Interviewer: The target is a DUF2188 domain-containing protein from Paenibacillus: MEDERKHNIHITPGEDGGWDIQGSGGRKLSHHRTKEEAGHAGRAEAKKAHTELKIHNKDGRISESVSYGNDPFPPKG

The starting antibody Fv, numbered sequentially along each chain, is: VH: QVQLVQSGSEVKKPGASVKVSCKASGYSLAYFHMSWVRQAPGQGLEWMGWIFAYERSTKYGNNLQGRVTVTTDTSTATAYMEVRSLTSDDTAVYYCARGGQFNRPASLDVWGQGTLVTVSS VL: DVVMTQSPLSLPVTLGQPASISCRSSQSLLNSNGDINLNWFQQRPGQSPRRLIYKASKRASGVPDRFSGSGSGTTFTLKISRVEAEDVGIYYCMQGVNGSLTFGQGTKVEIK

Predicted starting complex, target first:
Amino acid sequence: MEDERKHNIHITPGEDGGWDIQGSGGRKLSHHRTKEEAGHAGRAEAKKAHTELKIHNKDGRISESVSYGNDPFPPKG
Amino acid sequence: QVQLVQSGSEVKKPGASVKVSCKASGYSLAYFHMSWVRQAPGQGLEWMGWIFAYERSTKYGNNLQGRVTVTTDTSTATAYMEVRSLTSDDTAVYYCARGGQFNRPASLDVWGQGTLVTVSS
Amino acid sequence: DVVMTQSPLSLPVTLGQPASISCRSSQSLLNSNGDINLNWFQQRPGQSPRRLIYKASKRASGVPDRFSGSGSGTTFTLKISRVEAEDVGIYYCMQGVNGSLTFGQGTKVEIK
């Protein structure tokens, strides 16, 4: 199995509160004050990357998983 | 209510191996790093390595590289640390400690109770 | 490897008085997102370590406000504003800026 999980977009709790968007290789892409703001940003990132969005609860468990990965002709940008 | 509960103390002879378990509860083990840290009697803390199960990645300290293997079993929410080719210098308390998610291995915000491993001939 | 150097290694203190512990790193602990990868831990006699401070200056949950951290670059300080009997133990700084973790040697705090 390829390491496709490295390419997923994750929304995780920030260490100091708020919410982080984690991208390829676990790189932090952005930080948002609210889960709603992070949700919008995370969906945008997952669509752009044609991959899955994983949203985590405060305890680290995944509460939502959405796939954007089946488009053979991805939109620009 | 995040807890790390380790296996009990062990007495080993030189040349043997030891494998210590660390059962995680109250959080999802797979998405956090798990570090192992040891402390010889009267000595300071020495980081041994960490595992990040989601990315199947590990990193080890320089002192024990080659003799230490860290693993996880996410189905039982348990992390393991094995030290091979034990000597009396490996007598120590071994701790598991939770690291951060993804690119944040250095947290260590929750610690296990420690496991004493005694190596004597 | 990043070397962490604590001073003093032994710190006798008087109850109710302030105490200060220094930690110096062999290189900057600032990571690419602007956070300082410096942590402080307390280990009371016979107990597991407990995190006190993260990101150089932020108190961990449940840590009394008499503990504070400061510093940047390569020089960091942990302060206890008024020492209490329960503060006896060994204090460690730790860095993880490049993914490998390194502790200082520890500072033993005792009541004189």

Designer: Every structure and effect on binding here comes from a model's prediction of the interface, not from measurement.

Interviewer: With light-chain Y54D, would the binder hold the target more firmly?

Designer: No, less firmly, the model predicts. This framework tyrosine hydrogen-bonds to target D16. The mutant has no reliable pose, but aspartate would plausibly repel that acidic residue. The starting design remains the running best.

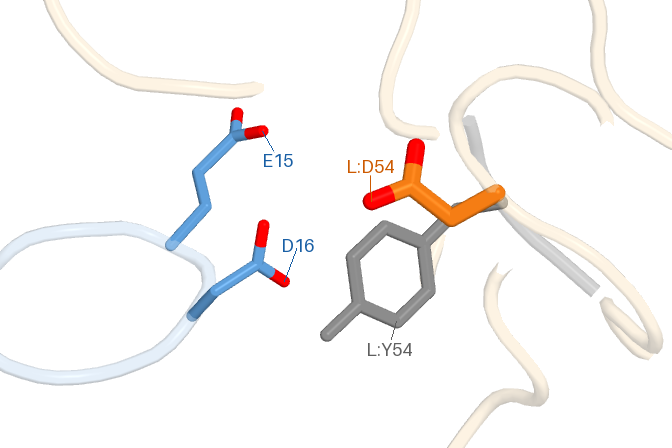
Light-chain Y54D, with the old side chain gray, the new one orange, and target E15 and D16 blue. Throughout, dashed lines are the polar contacts of just the one model drawn; the text goes by what most predictions agree on, which may be fewer bonds.

Interviewer: Where does heavy-chain F32Y+F102S stand relative to the running best?

Designer: Far behind in predicted binding. F32 in CDR-H1 rests on target G60, while F102 in CDR-H3 covers target H10, T12, Q22, G26 and H56. The mutant cannot be placed confidently. Losing the broad F102 contact is a likely cause, though the two mutations aren't separated.

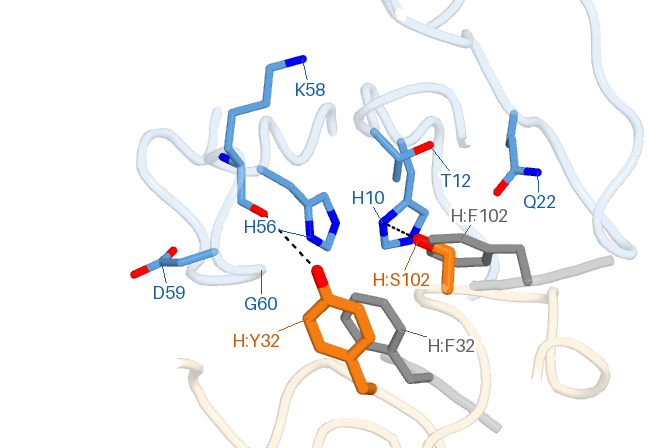
Heavy-chain F32Y+F102S, with target H10, T12, Q22, H56 and G60.

Interviewer: Would heavy-chain Y54R be a stronger or weaker candidate?

Designer: Much weaker, by prediction. This CDR-H2 tyrosine lies against target R5 and H10, hydrogen-bonding to H10 and the R5 backbone. No dependable pose emerges with arginine, which may be repelled by target R5 and K6.

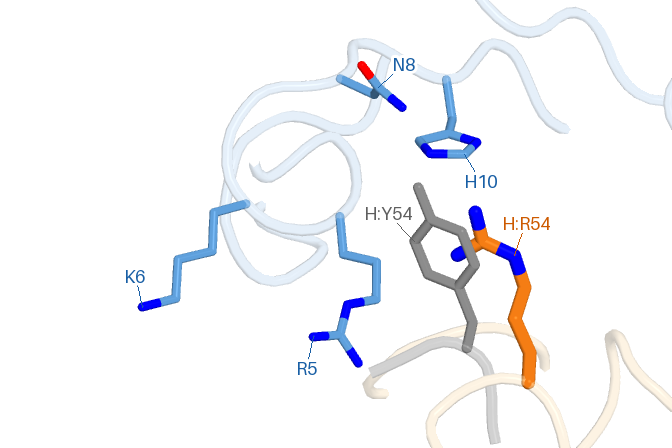
Heavy-chain Y54R, with target R5, K6, N8 and H10.

Interviewer: Does heavy-chain Y27D hold on as well as the running best?

Designer: No, it is predicted to hold less well. Either residue at this CDR-H1 position only grazes the target's D59 loop. However, heavy-chain S28 loses its backbone hydrogen bond to target D59, and heavy-chain Y54 its bond to target H10. New contacts elsewhere apparently don't compensate.

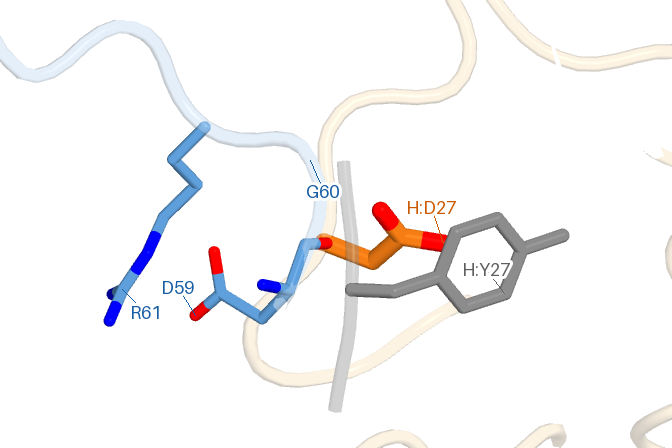
Heavy-chain Y27D, with target D59, G60 and R61.

Interviewer: Would heavy-chain Y31E give a firmer hold?

Designer: No, a far looser one is expected. Y31 in CDR-H1 leans on target H56 and I62, and with glutamate the model finds no convincing arrangement. A charged side chain probably suits this partly hydrophobic patch much less than a ring does.

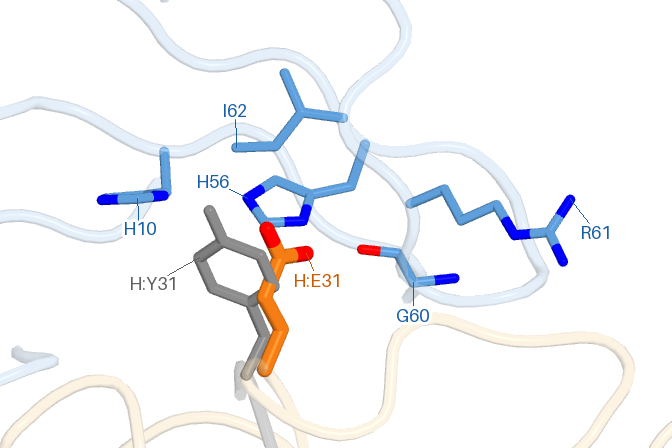
Heavy-chain Y31E, with target H10, H56 and I62.

Interviewer: Where does heavy-chain S28A + light-chain N33D stand?

Designer: Ahead in predicted binding, so both mutations carry forward. In CDR-H1, A28 keeps serine's backbone bond to target D59 and its contacts with G60 and R61. In CDR-L1, D33 settles against target K28, which asparagine only brushes. Charge attraction may help, but neither mutation can take sole credit.

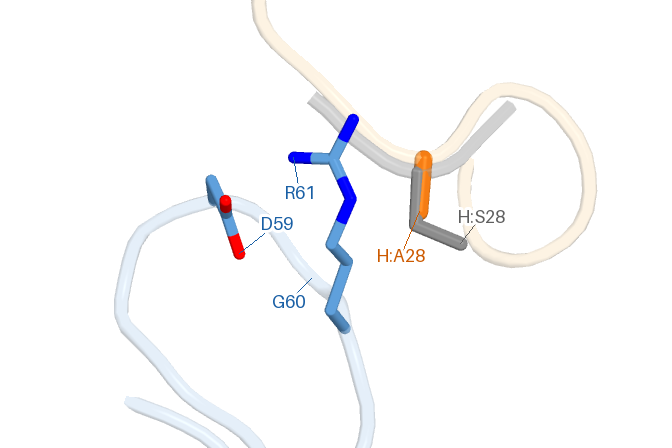
Heavy-chain S28A, with target D59, G60 and R61.

Interviewer: Is heavy-chain Q101Y + light-chain D33N a stronger or weaker candidate?

Designer: Much weaker in the model, with no trustworthy pose. Q101 in CDR-H3 touches target T12, where tyrosine may be too bulky, and reverting D33 removes the charge facing target K28. Either could contribute.

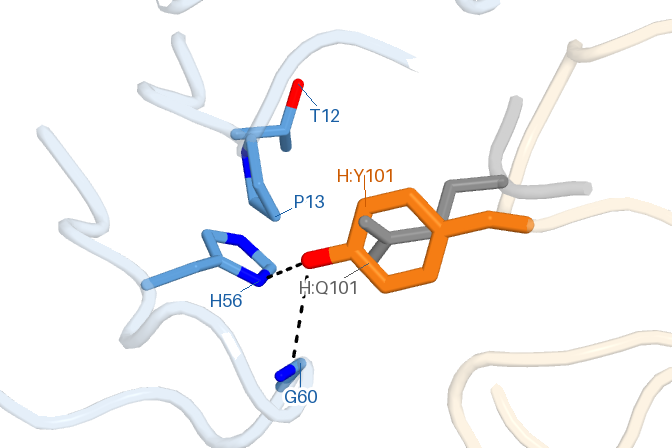
Heavy-chain Q101Y, with target T12, P13, H56 and G60.

Interviewer: Does heavy-chain Y54W hold on as well as the running best?

Designer: No, less well, by prediction. Tryptophan keeps contact with target R5 and H10 and reaches I62, but loses the hydrogen bonds tyrosine makes here to N8 and H10. Alongside the arginine result, this suggests that tyrosine's ring and hydroxyl fit the site particularly well.

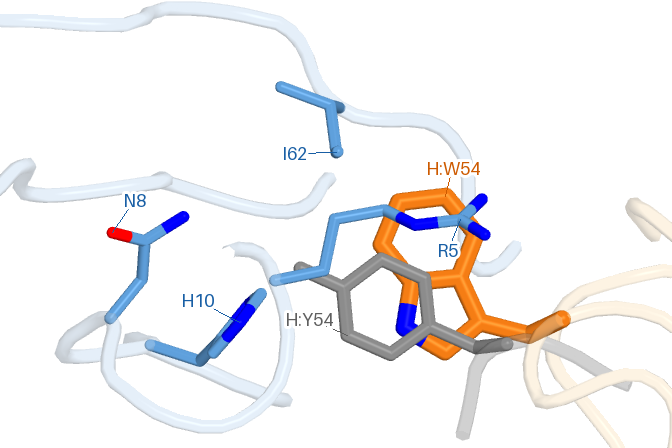
Heavy-chain Y54W, with target R5, N8, H10 and I62.

Interviewer: With heavy-chain N103Y+R104N, would the hold be firmer?

Designer: No, the computed hold is about the same, and neither mutation is kept. In CDR-H3, Y103 turns glancing contacts with target Q22 and K28 into closer ones, while N104 gives up arginine's salt bridge to target E15. Light-chain R51 also replaces light-chain K55 in pairing with E15. Gains and losses may cancel.

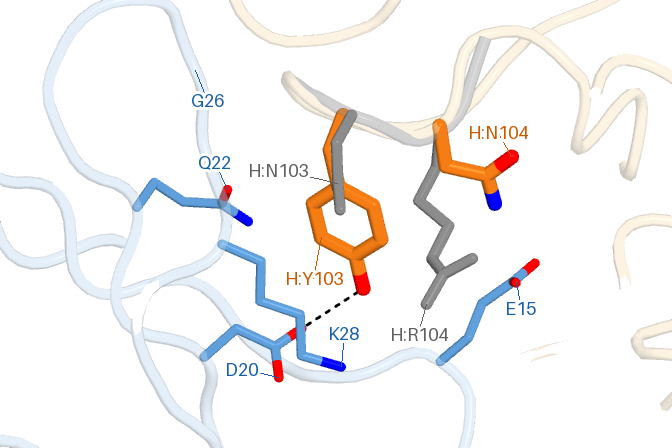
Heavy-chain N103Y+R104N, with target E15, D20, Q22, G26 and K28.

Interviewer: Where does heavy-chain Q101M stand?

Designer: Ahead in modelled binding, and it becomes the running best. Glutamine rests on target T12 alone, whereas methionine also reaches P13 and H56. A flexible, nonpolar chain seems to fill this space, perhaps in a way that rigid tyrosine cannot.

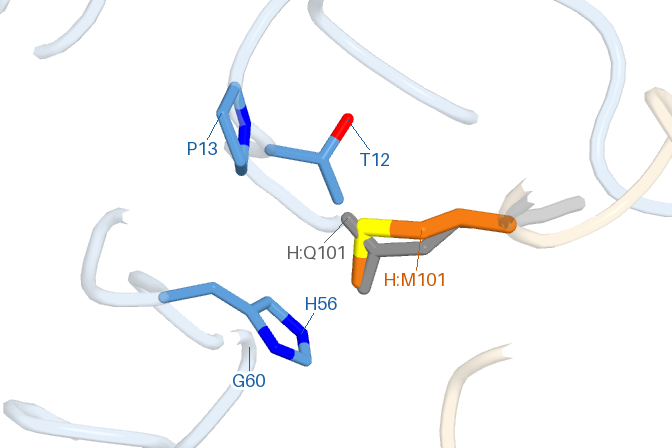
Heavy-chain Q101M, with target T12, P13, H56 and G60.

Interviewer: Would heavy-chain F102P be stronger or weaker?

Designer: Far weaker, the model says. Phenylalanine here contacts target H10, T12 and G26, while proline keeps only H10. Heavy-chain R104 also loses its salt bridge to target E15. Proline offers less surface and may distort CDR-H3.

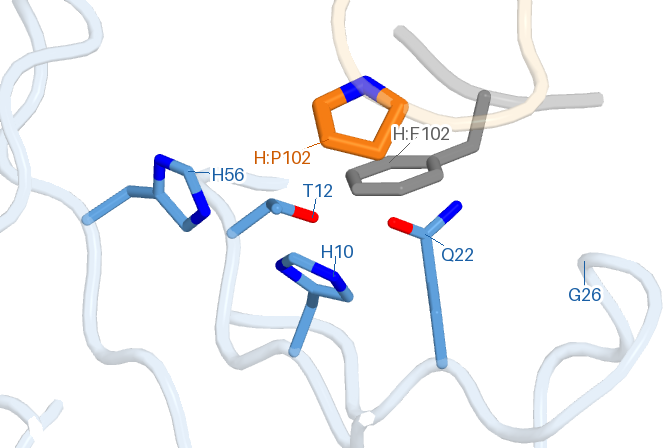
Heavy-chain F102P, with target H10, T12, Q22, G26 and H56.

Interviewer: Does heavy-chain Y54R+R56N hold on as well as the running best?

Designer: No, its predicted hold is far poorer. Tyrosine's packing and hydrogen bond with target H10 give way to a faint touch on I62. Position 56, also in CDR-H2, has no consistent contact before or after. Y54R is the likelier cause, given its earlier result alone.

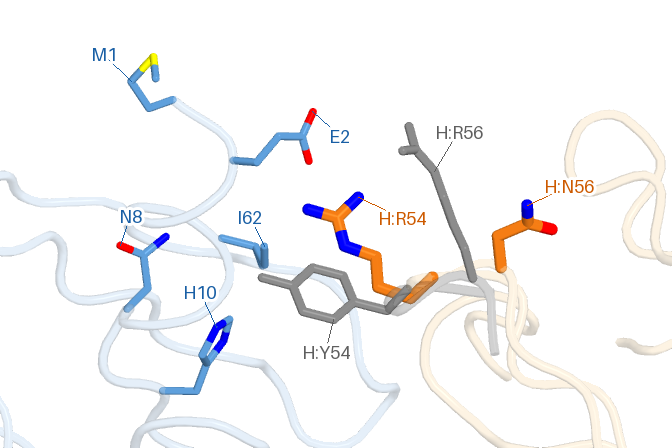
Heavy-chain Y54R+R56N, with target E2, N8, H10 and I62.

Interviewer: Would heavy-chain E55K hold the target more firmly?

Designer: No, about as firmly in the model, so it isn't kept. This CDR-H2 glutamate skims target G25 and G26, and lysine merely skims target K6. Neither engages closely, which may be why reversing the charge matters so little.

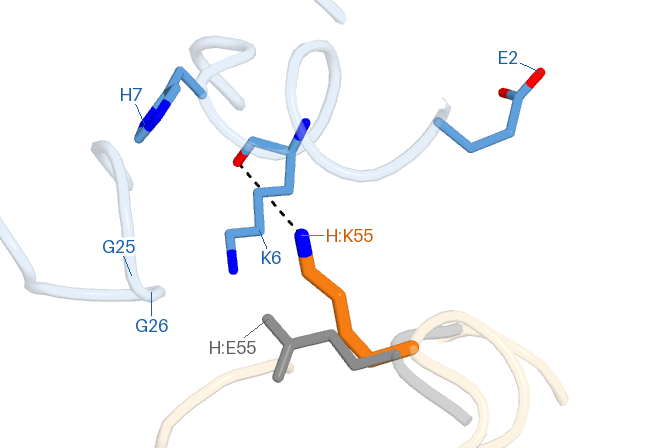
Heavy-chain E55K, with target K6, G25 and G26.

Interviewer: Where does heavy-chain E55F stand?

Designer: Far ahead in predicted binding, making it the new running best. The ring lies against target K6, G25 and G26, and heavy-chain R104 gains a hydrogen bond to the backbone of target P13. Glycines leave their backbone exposed and lysine has a long hydrocarbon stem, a surface that probably suits a flat ring better than either charge.

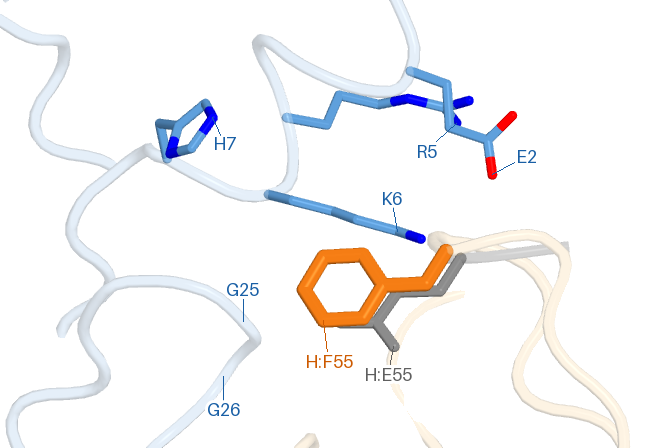
Heavy-chain E55F, with target K6, G25 and G26.

Interviewer: On this background, is heavy-chain F102P stronger or weaker?

Designer: Far weaker again, by prediction. Phenylalanine's spread across target H10, T12, Q22, G26 and H56 shrinks to slight contact with Q22 and G26. Heavy-chain F55 also leaves the target's glycines, and heavy-chain Y54 loses its bond to target H10, so F102 may help seat the neighboring loop.

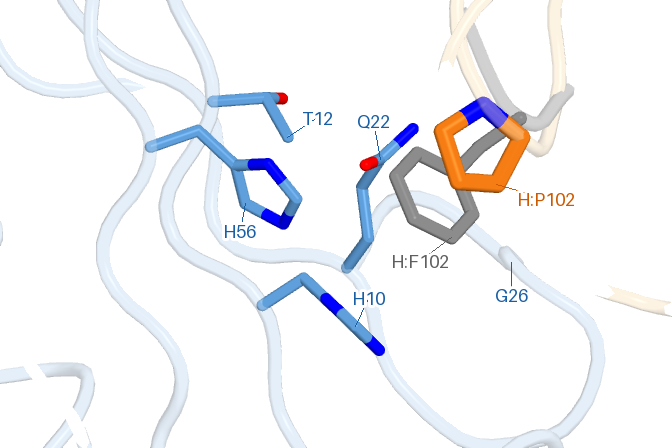
Heavy-chain F102P, with target H10, T12, Q22, G26 and H56.

Interviewer: Does heavy-chain Y27W hold on as well as the running best?

Designer: Yes, just as well in the model. Both rings rest on target D59, and the larger one apparently adds nothing, so tyrosine stays.

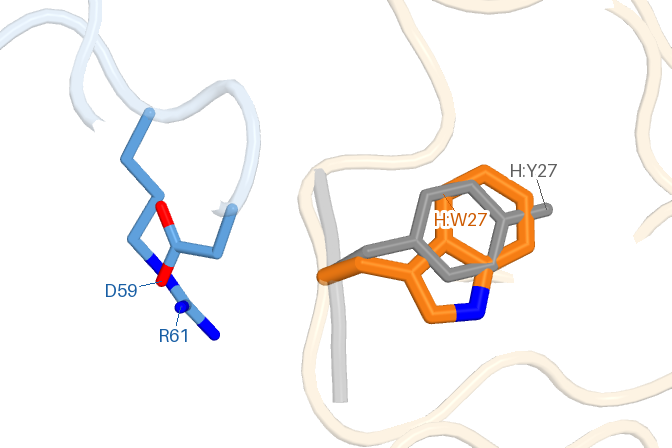
Heavy-chain Y27W, with target D59 and R61.

Interviewer: Which design is best overall?

Designer: The one with heavy-chain S28A+E55F+Q101M and light-chain N33D. Its predicted binding is far better than the starting design's, and its interface is modelled with confidence. Its sequence is: VH: QVQLVQSGSEVKKPGASVKVSCKASGYALAYFHMSWVRQAPGQGLEWMGWIFAYFRSTKYGNNLQGRVTVTTDTSTATAYMEVRSLTSDDTAVYYCARGGMFNRPASLDVWGQGTLVTVSS VL: DVVMTQSPLSLPVTLGQPASISCRSSQSLLNSDGDINLNWFQQRPGQSPRRLIYKASKRASGVPDRFSGSGSGTTFTLKISRVEAEDVGIYYCMQGVNGSLTFGQGTKVEIK

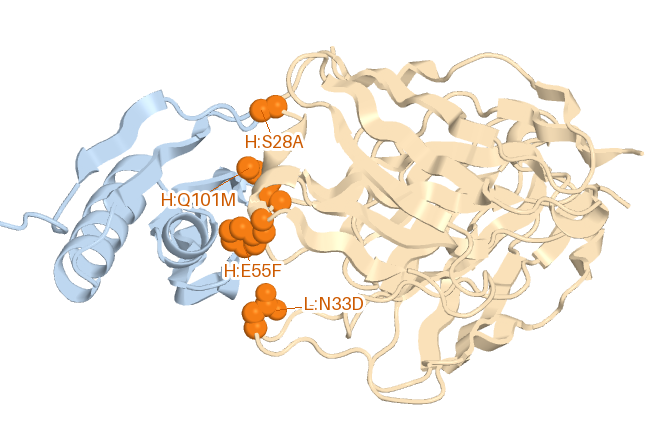
The whole final complex, with the target pale blue, the binder pale orange, and side chains that differ from the start as orange spheres.

Interviewer: What does this target want from a binder?

Designer: The predictions favor an aromatic core on the heavy chain: F102 across the target's strands, Y31 on target H56 and I62, and Y54 hydrogen-bonding to target H10. They reward extending it with nonpolar side chains, a flexible methionine at heavy-chain 101 and a phenylalanine at heavy-chain 55. Beside the target's D59 loop, they favor a ring at heavy-chain 27 and a backbone hydrogen bond from heavy-chain 28.

Around that core, the favored design matches polar partners. Heavy-chain R104 and light-chain Y54 and K55 meet the target's acidic E15, D16 and D20, while light-chain D33 faces target K28, although no mutant isolates the value of those charged residues.

The predictions argue against proline, and probably serine, at heavy-chain 102, against arginine or tryptophan at heavy-chain 54, and against acidic replacements for the tyrosines at heavy-chain 27 and 31 or light-chain 54.